Engineer: The target is a histidine triad (HIT) family protein from Streptomyces: MTQRSPMECRRAAGLLPDRLMPDCPFCEINLGRAPATFVHEWSDAIAIVPLDPVVEGHTLVISKTHVTDFVTDPAVSASVMKRAAELAGDFPAGAMNLITSRGRAATQSVFHLHVHLVPRAENDGLALPWPTGRTEPTATPRRR

The starting nanobody binder, numbered sequentially along its chain, is: EVQLVESGGGLVQAGGSLRLSCVASGIAVSDRTLAWYRQPPGNERDWVATIRRKSTSYADSVKGRFTVSRDNAKNTLYLQMNSLEPEDTATYYCWDFLGNIWGQGTLVTVSS

Structure prediction before any mutation:
Amino acid sequence: MTQRSPMECRRAAGLLPDRLMPDCPFCEINLGRAPATFVHEWSDAIAIVPLDPVVEGHTLVISKTHVTDFVTDPAVSASVMKRAAELAGDFPAGAMNLITSRGRAATQSVFHLHVHLVPRAENDGLALPWPTGRTEPTATPRRR
Amino acid sequence: EVQLVESGGGLVQAGGSLRLSCVASGIAVSDRTLAWYRQPPGNERDWVATIRRKSTSYADSVKGRFTVSRDNAKNTLYLQMNSLEPEDTATYYCWDFLGNIWGQGTLVTVSS
């Protein structure tokens, strides 16, 4: 008898979204059953500081509805993108990456939709999947 | 240098009200995402509320009872706490998220 009665009671009260997975770390945070450093909460998403931030201001915006990644349910992905943009607008003016991953080969380790807000600065040493900040090519004399 | 200084804590009867202040220097409160946290005795810090430029959010345990606000002219963040319960007993901290700066805290004790 593994009905979702306890989660259904919370959903009926408007406290929880319709889709949750109890074994998911982000669902446990949304249920209030695991700690996190909250920045903000919306009706459809949360913003938290990741456990091992790569830069000051590194933030996760996480859907409340459990979907695996940004492909699974585009409407949920659209809401997460909206909330991420709203939060990012409160950061000081500057460069930022918004990154979300699908699949382990793209480094996804928690299979619950989240986006990284990563503030960027010149020469901050953070890598991207494409070459950036490359050294000026050595000039080769032109042949006649 | 960024500093946050909380004040307004004290002893209050259950059902009572209290307003906490967090005076900021080195930042403008109007421009920052700021939060209140609390640490009950012997426990970890718990999120209470966040104020952003045009939005606020609250932990479920305080919704409808607590209100976060700011006075930009005084560069001060407030937490208005109503209908206090003994479970609200904690040291309350303000936090500048982007600077990762915490205040020193102010103790609130709610007696039954």

Analyst: All structures and outcomes here are computed, not measured, and real binding may differ.

Engineer: Characterise the outcome of swapping binder arginine 53 to glutamine and serine 57 to threonine.

Analyst: Greatly impaired predicted binding, so the starting design remains the parent. In CDR2, Arg53 rests against target Asp90, while Ser57 hydrogen-bonds to target His40 and the Glu41 backbone. The variant cannot be placed reliably, and neither swap can be blamed alone.

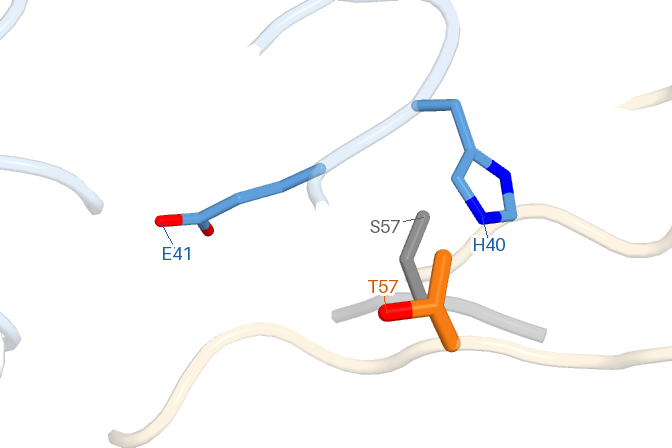
Serine 57 to threonine beside target His40 and Glu41, with the old side chain gray, the new orange and target residues blue. Throughout, dashed lines are the polar contacts of just the one model drawn; the text counts only contacts that most of the models share.

Engineer: Is binding diminished with threonine 50 to isoleucine and serine 55 to tryptophan?

Analyst: Yes, predicted binding falls sharply, and the parent stays. These CDR2 residues hydrogen-bond to the target's Val39 backbone and His40, respectively. Both swaps remove a hydroxyl and add bulk, a plausible cost, though no dependable pose emerges to confirm it.

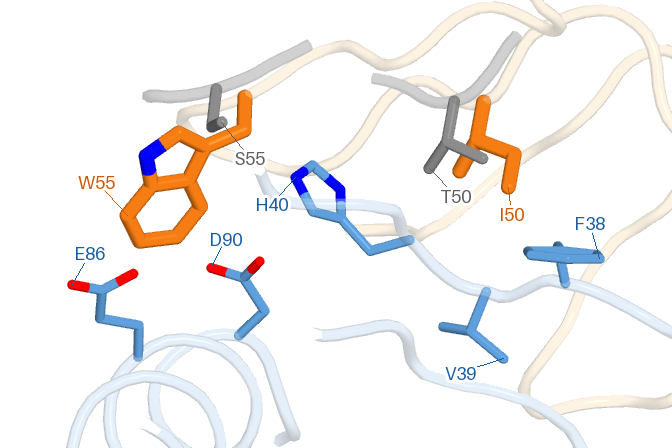
Threonine 50 to isoleucine and serine 55 to tryptophan, near target Val39, His40 and Glu86.

Engineer: Does phenylalanine 97 to tyrosine tend to improve or spoil binding?

Analyst: It is predicted to improve it, and this variant becomes the parent. In CDR3, Phe97 contacts target Val39, Val49, Thr59 and Phe91. Tyrosine keeps the ring against Val39 and Phe91 and adds a hydroxyl, but its contacts here do not explain the gain.

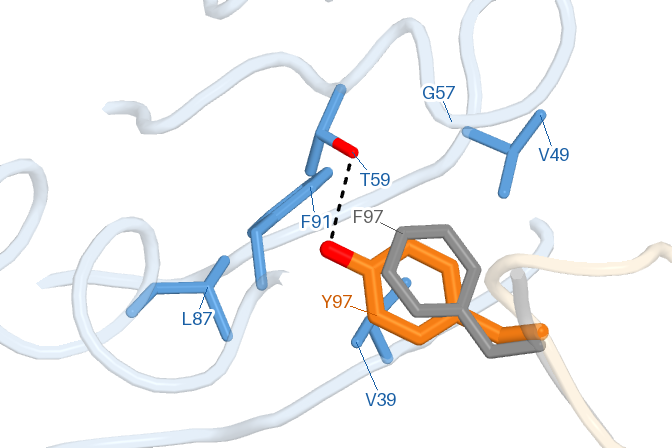
Phenylalanine 97 to tyrosine among target Val39, Val49, Thr59 and Phe91.

Engineer: With threonine 33 to valine and tyrosine 97 to phenylalanine, does the binder hold on differently?

Analyst: Yes, its modelled hold weakens, so neither swap is kept. CDR1 position 33 only grazes target Val39 and Asp90 either way. Phe97 touches more residues than tyrosine, but binder Arg53 loses its packing against target Asp90. Undoing the previous gain is the likely cost.

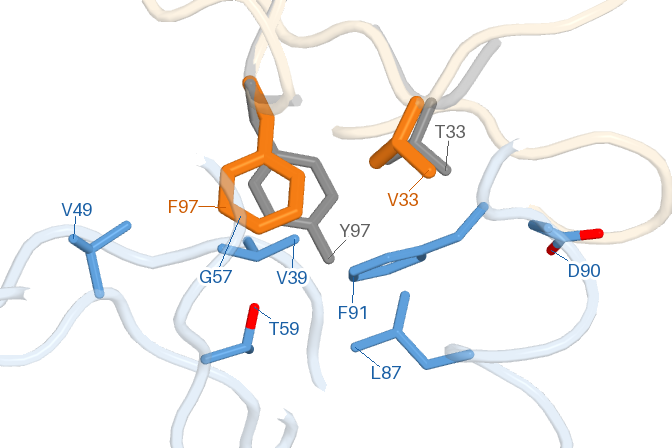
Threonine 33 to valine and tyrosine 97 to phenylalanine, near target Val39, Asp90 and Phe91.

Engineer: Characterise arginine 32 to glutamine with serine 57 to leucine.

Analyst: Severely impaired predicted binding, so the parent stands. CDR1 Arg32 only brushes target Pro92, whereas Ser57 sits closely against target His40 and Glu41. Again a larger residue at 57 accompanies an unreliable pose, suggesting crowding without isolating it.

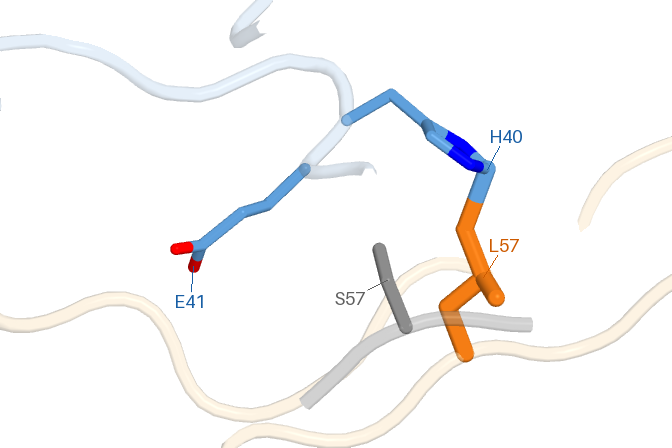
Serine 57 to leucine beside target His40 and Glu41.

Engineer: Is binding diminished with threonine 33 to isoleucine and arginine 52 to leucine?

Analyst: No, predicted binding is enhanced, and both carry forward. Ile33 turns a marginal contact into packing against target Asp90 and Phe91. In CDR2, Leu52 gives up arginine's salt bridge to target Asp90 but contacts His40, Leu87 and Asp90. Binder Arg53 and Tyr97 also gain hydrogen bonds. Together, the swaps may suit the nonpolar patch around target Leu87 and Phe91.

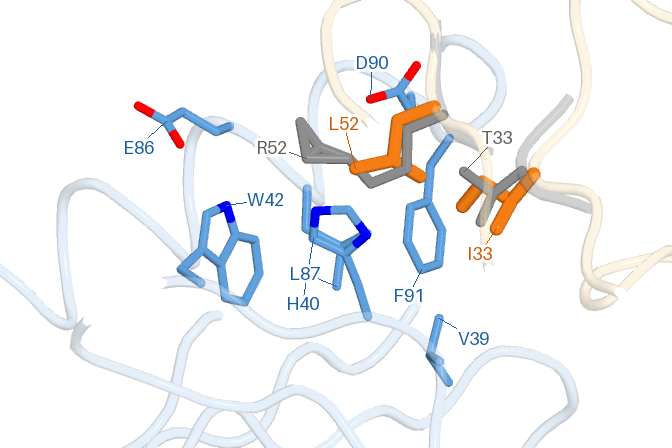
Threonine 33 to isoleucine and arginine 52 to leucine, near target His40, Leu87, Asp90 and Phe91.

Engineer: Do leucine 98 to valine and glycine 99 to asparagine improve or spoil binding?

Analyst: They are expected to improve it, giving a new parent. In CDR3, Val98 keeps leucine's contact with target Phe91 and adds Pro92. Gly99 skims target Glu56, while Asn99 has no steady partner. Binder Ser55 gains a hydrogen bond to target Glu86. Valine may fit better or asparagine may reshape the loop; their effects are not separated.

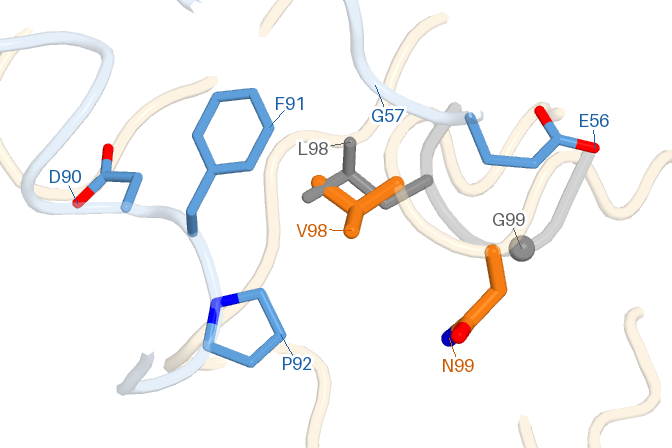
Leucine 98 to valine and glycine 99 to asparagine, near target Glu56, Phe91 and Pro92.

Engineer: If we swap threonine 56 to asparagine, does the hold change?

Analyst: Not really; the predicted hold is about the same, and the parent stays. Either CDR2 residue scarcely reaches target His40, which may explain the tolerance.

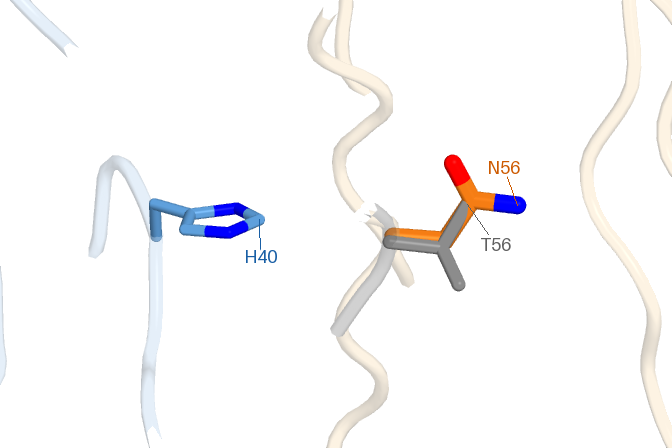
Threonine 56 to asparagine beside target His40.

Engineer: Characterise the outcome of serine 57 to glycine.

Analyst: Essentially unchanged predicted binding, so serine stays. Glycine loses the hydrogen bonds to target His40 and Glu41 and most of the packing. Given the threonine and leucine variants, smallness seems to matter more here than those bonds.

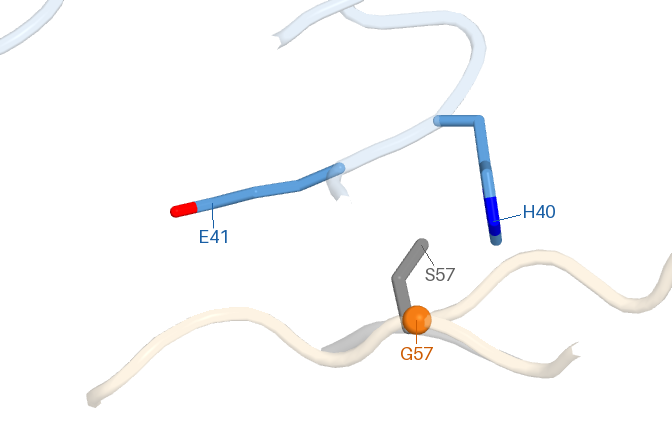
Serine 57 to glycine beside target His40 and Glu41.

Engineer: Is binding diminished with tyrosine 58 to phenylalanine and tyrosine 97 to leucine?

Analyst: Yes, diminished in the prediction, and both are dropped. CDR2 position 58 hardly meets target Glu41 either way. The parent's Tyr97 now lies against target Val39, Val49 and Gly57, hydrogen-bonding to Thr59 and the His58 backbone. Leucine retains only Val39, probably the main loss.

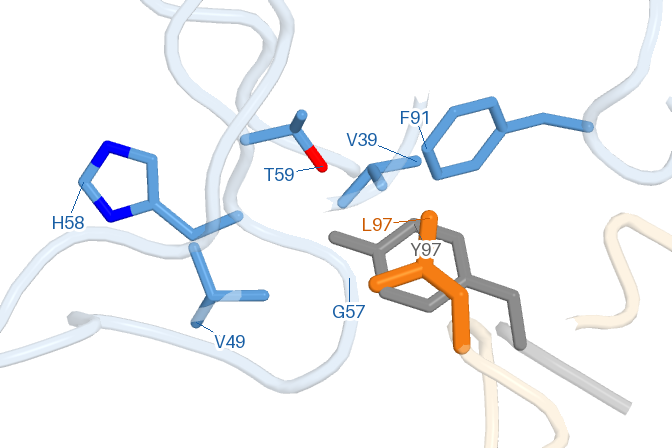
Tyrosine 97 to leucine among target Val39, Val49, His58 and Thr59.

Engineer: Do isoleucine 33 to leucine and leucine 52 to tyrosine improve or spoil binding?

Analyst: They are predicted to spoil it, so the parent remains. Leu33 trades target Leu87, Asp90 and Phe91 for Val39. Tyr52 adds hydrogen bonds to target Asp90 and the Glu86 backbone, but the pose shifts and binder Arg53 loses packing and a backbone hydrogen bond with Asp90. The new contacts apparently cannot repay those displaced.

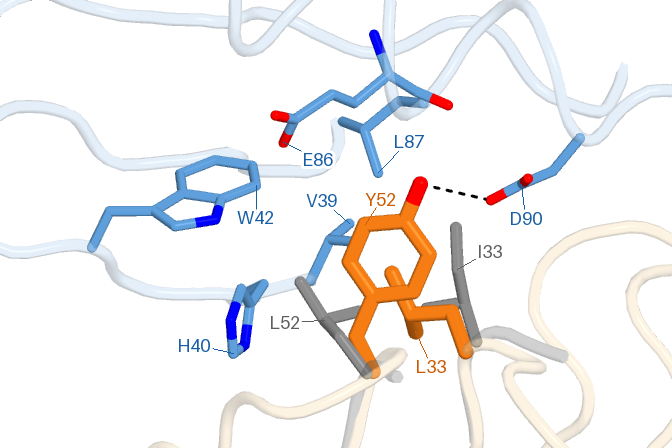
Isoleucine 33 to leucine and leucine 52 to tyrosine near target Val39, Glu86 and Asp90, with the old binder overlaid on the new pose.

Engineer: With arginine 53 to phenylalanine and tyrosine 97 to alanine, does the binder hold on differently?

Analyst: Yes, its computed hold is far weaker, and neither is kept. Arg53's salt bridge to target Asp90 and hydrogen bond to the Gly89 backbone disappear. In a different pose, Phe53 meets target Gly57, Phe91 and Pro92, while Ala97 merely skims target Val49 and Pro53. Two likely anchors go at once.

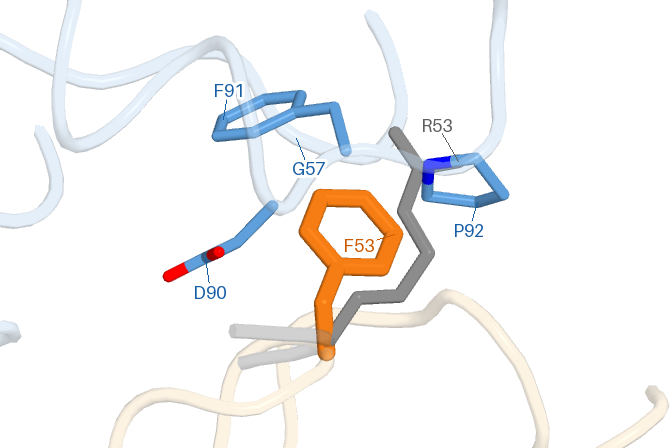
Arginine 53 to phenylalanine near target Gly57, Asp90, Phe91 and Pro92, with the old binder overlaid on the new pose.

Engineer: Characterise the outcome of serine 55 to leucine.

Analyst: Greatly impaired predicted binding, so serine stays. It hydrogen-bonds to target His40 and Glu86, whereas leucine only brushes them and Trp42 as the pose shifts. This polar spot appears to suit a small hydroxyl side chain.

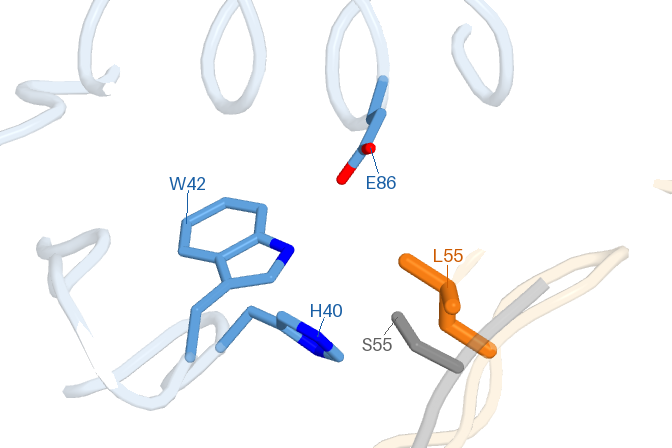
Serine 55 to leucine near target His40, Trp42 and Glu86.

Engineer: Is binding diminished with valine 98 to isoleucine and asparagine 100 to aspartate?

Analyst: Yes, modelled binding is diminished, and the parent stands. Ile98 still contacts target Phe91 and Pro92, and CDR3 position 100 still grazes target Glu56. Binder Leu52 and Ser55 lose their contacts with target Glu86. Extra bulk or repulsion between Asp100 and Glu56 could contribute.

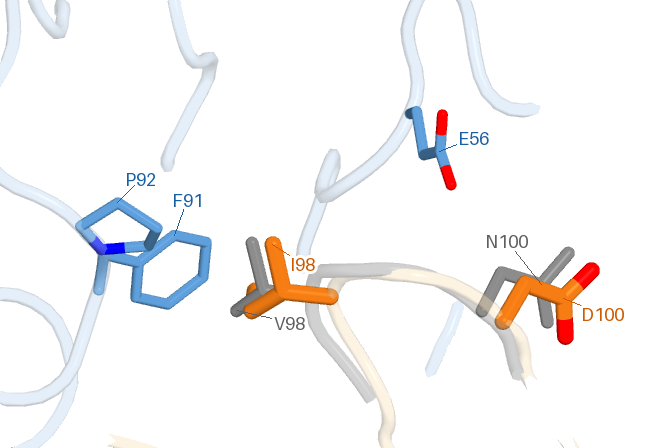
Valine 98 to isoleucine and asparagine 100 to aspartate, near target Glu56, Phe91 and Pro92.

Engineer: Do aspartate 31 to glutamate and tyrosine 97 to tryptophan improve or spoil binding?

Analyst: They are expected to spoil it badly, and both are dropped. CDR1 position 31 stays peripheral, near target Asp90. Trp97 packs broadly but lacks tyrosine's hydrogen bonds to target His58 and Thr59, and binder Leu52 and Ser55 again lose target Glu86. Either swap could be responsible.

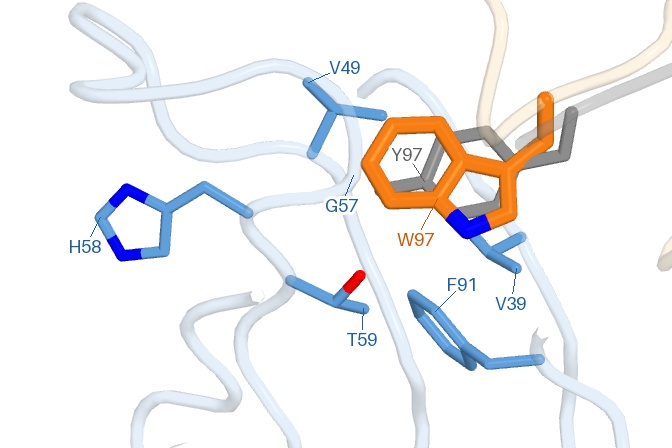
Tyrosine 97 to tryptophan among target Val39, Val49, His58 and Thr59.

Engineer: With aspartate 31 to glutamate and asparagine 100 to histidine, does the hold change?

Analyst: Yes, the predicted hold is much weaker, so the parent stays. His100 meets target Glu56 more closely than asparagine, Glu31 still hardly reaches target Asp90, and binder Leu52 loses target Glu86. These contacts do not explain so large a drop. Both Glu31 variants fare badly, but neither isolates it.

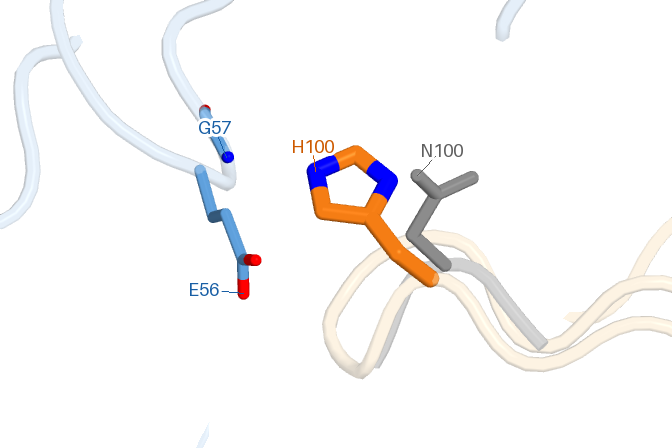
Asparagine 100 to histidine beside target Glu56 and Gly57.

Engineer: Which design is best overall?

Analyst: The one combining threonine 33 to isoleucine, arginine 52 to leucine, phenylalanine 97 to tyrosine, leucine 98 to valine and glycine 99 to asparagine. Its interface is confidently modelled, and its predicted binding is far better than the starting design's. Its sequence is: EVQLVESGGGLVQAGGSLRLSCVASGIAVSDRILAWYRQPPGNERDWVATILRKSTSYADSVKGRFTVSRDNAKNTLYLQMNSLEPEDTATYYCWDYVNNIWGQGTLVTVSS

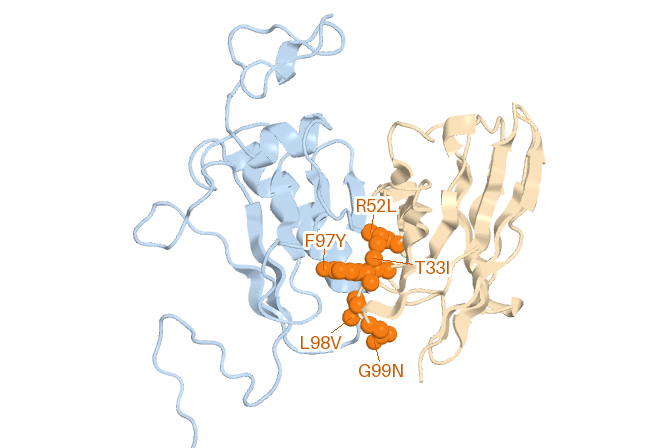
The final complex, with the target pale blue, the binder pale orange and side chains differing from the start as orange spheres.

Engineer: What does this target want from a binder?

Analyst: The predictions favor tyrosine at binder position 97, packing against target Val39 and Val49 while hydrogen-bonding to His58 and Thr59. They favor aliphatic Ile33, Leu52 and Val98 around target Leu87, Phe91 and Pro92, although each arrives in a paired swap.

Polar contacts accompany that packing: binder Arg53 pairs with target Asp90, Ser55 bridges target His40 and Glu86, and Tyr37 and Thr50 bond to the target backbone at Phe38 and Val39. Binder Trp47 and Trp95 add packing but, like Tyr37, are never varied.

The predictions favor keeping binder position 57 small and avoiding bulky nonpolar residues at 55. With less certainty, because the swaps come in pairs, they also disfavor replacing Arg53 or Tyr97, enlarging Leu52 to tyrosine, and placing glutamate at 31 or aspartate or histidine at 100.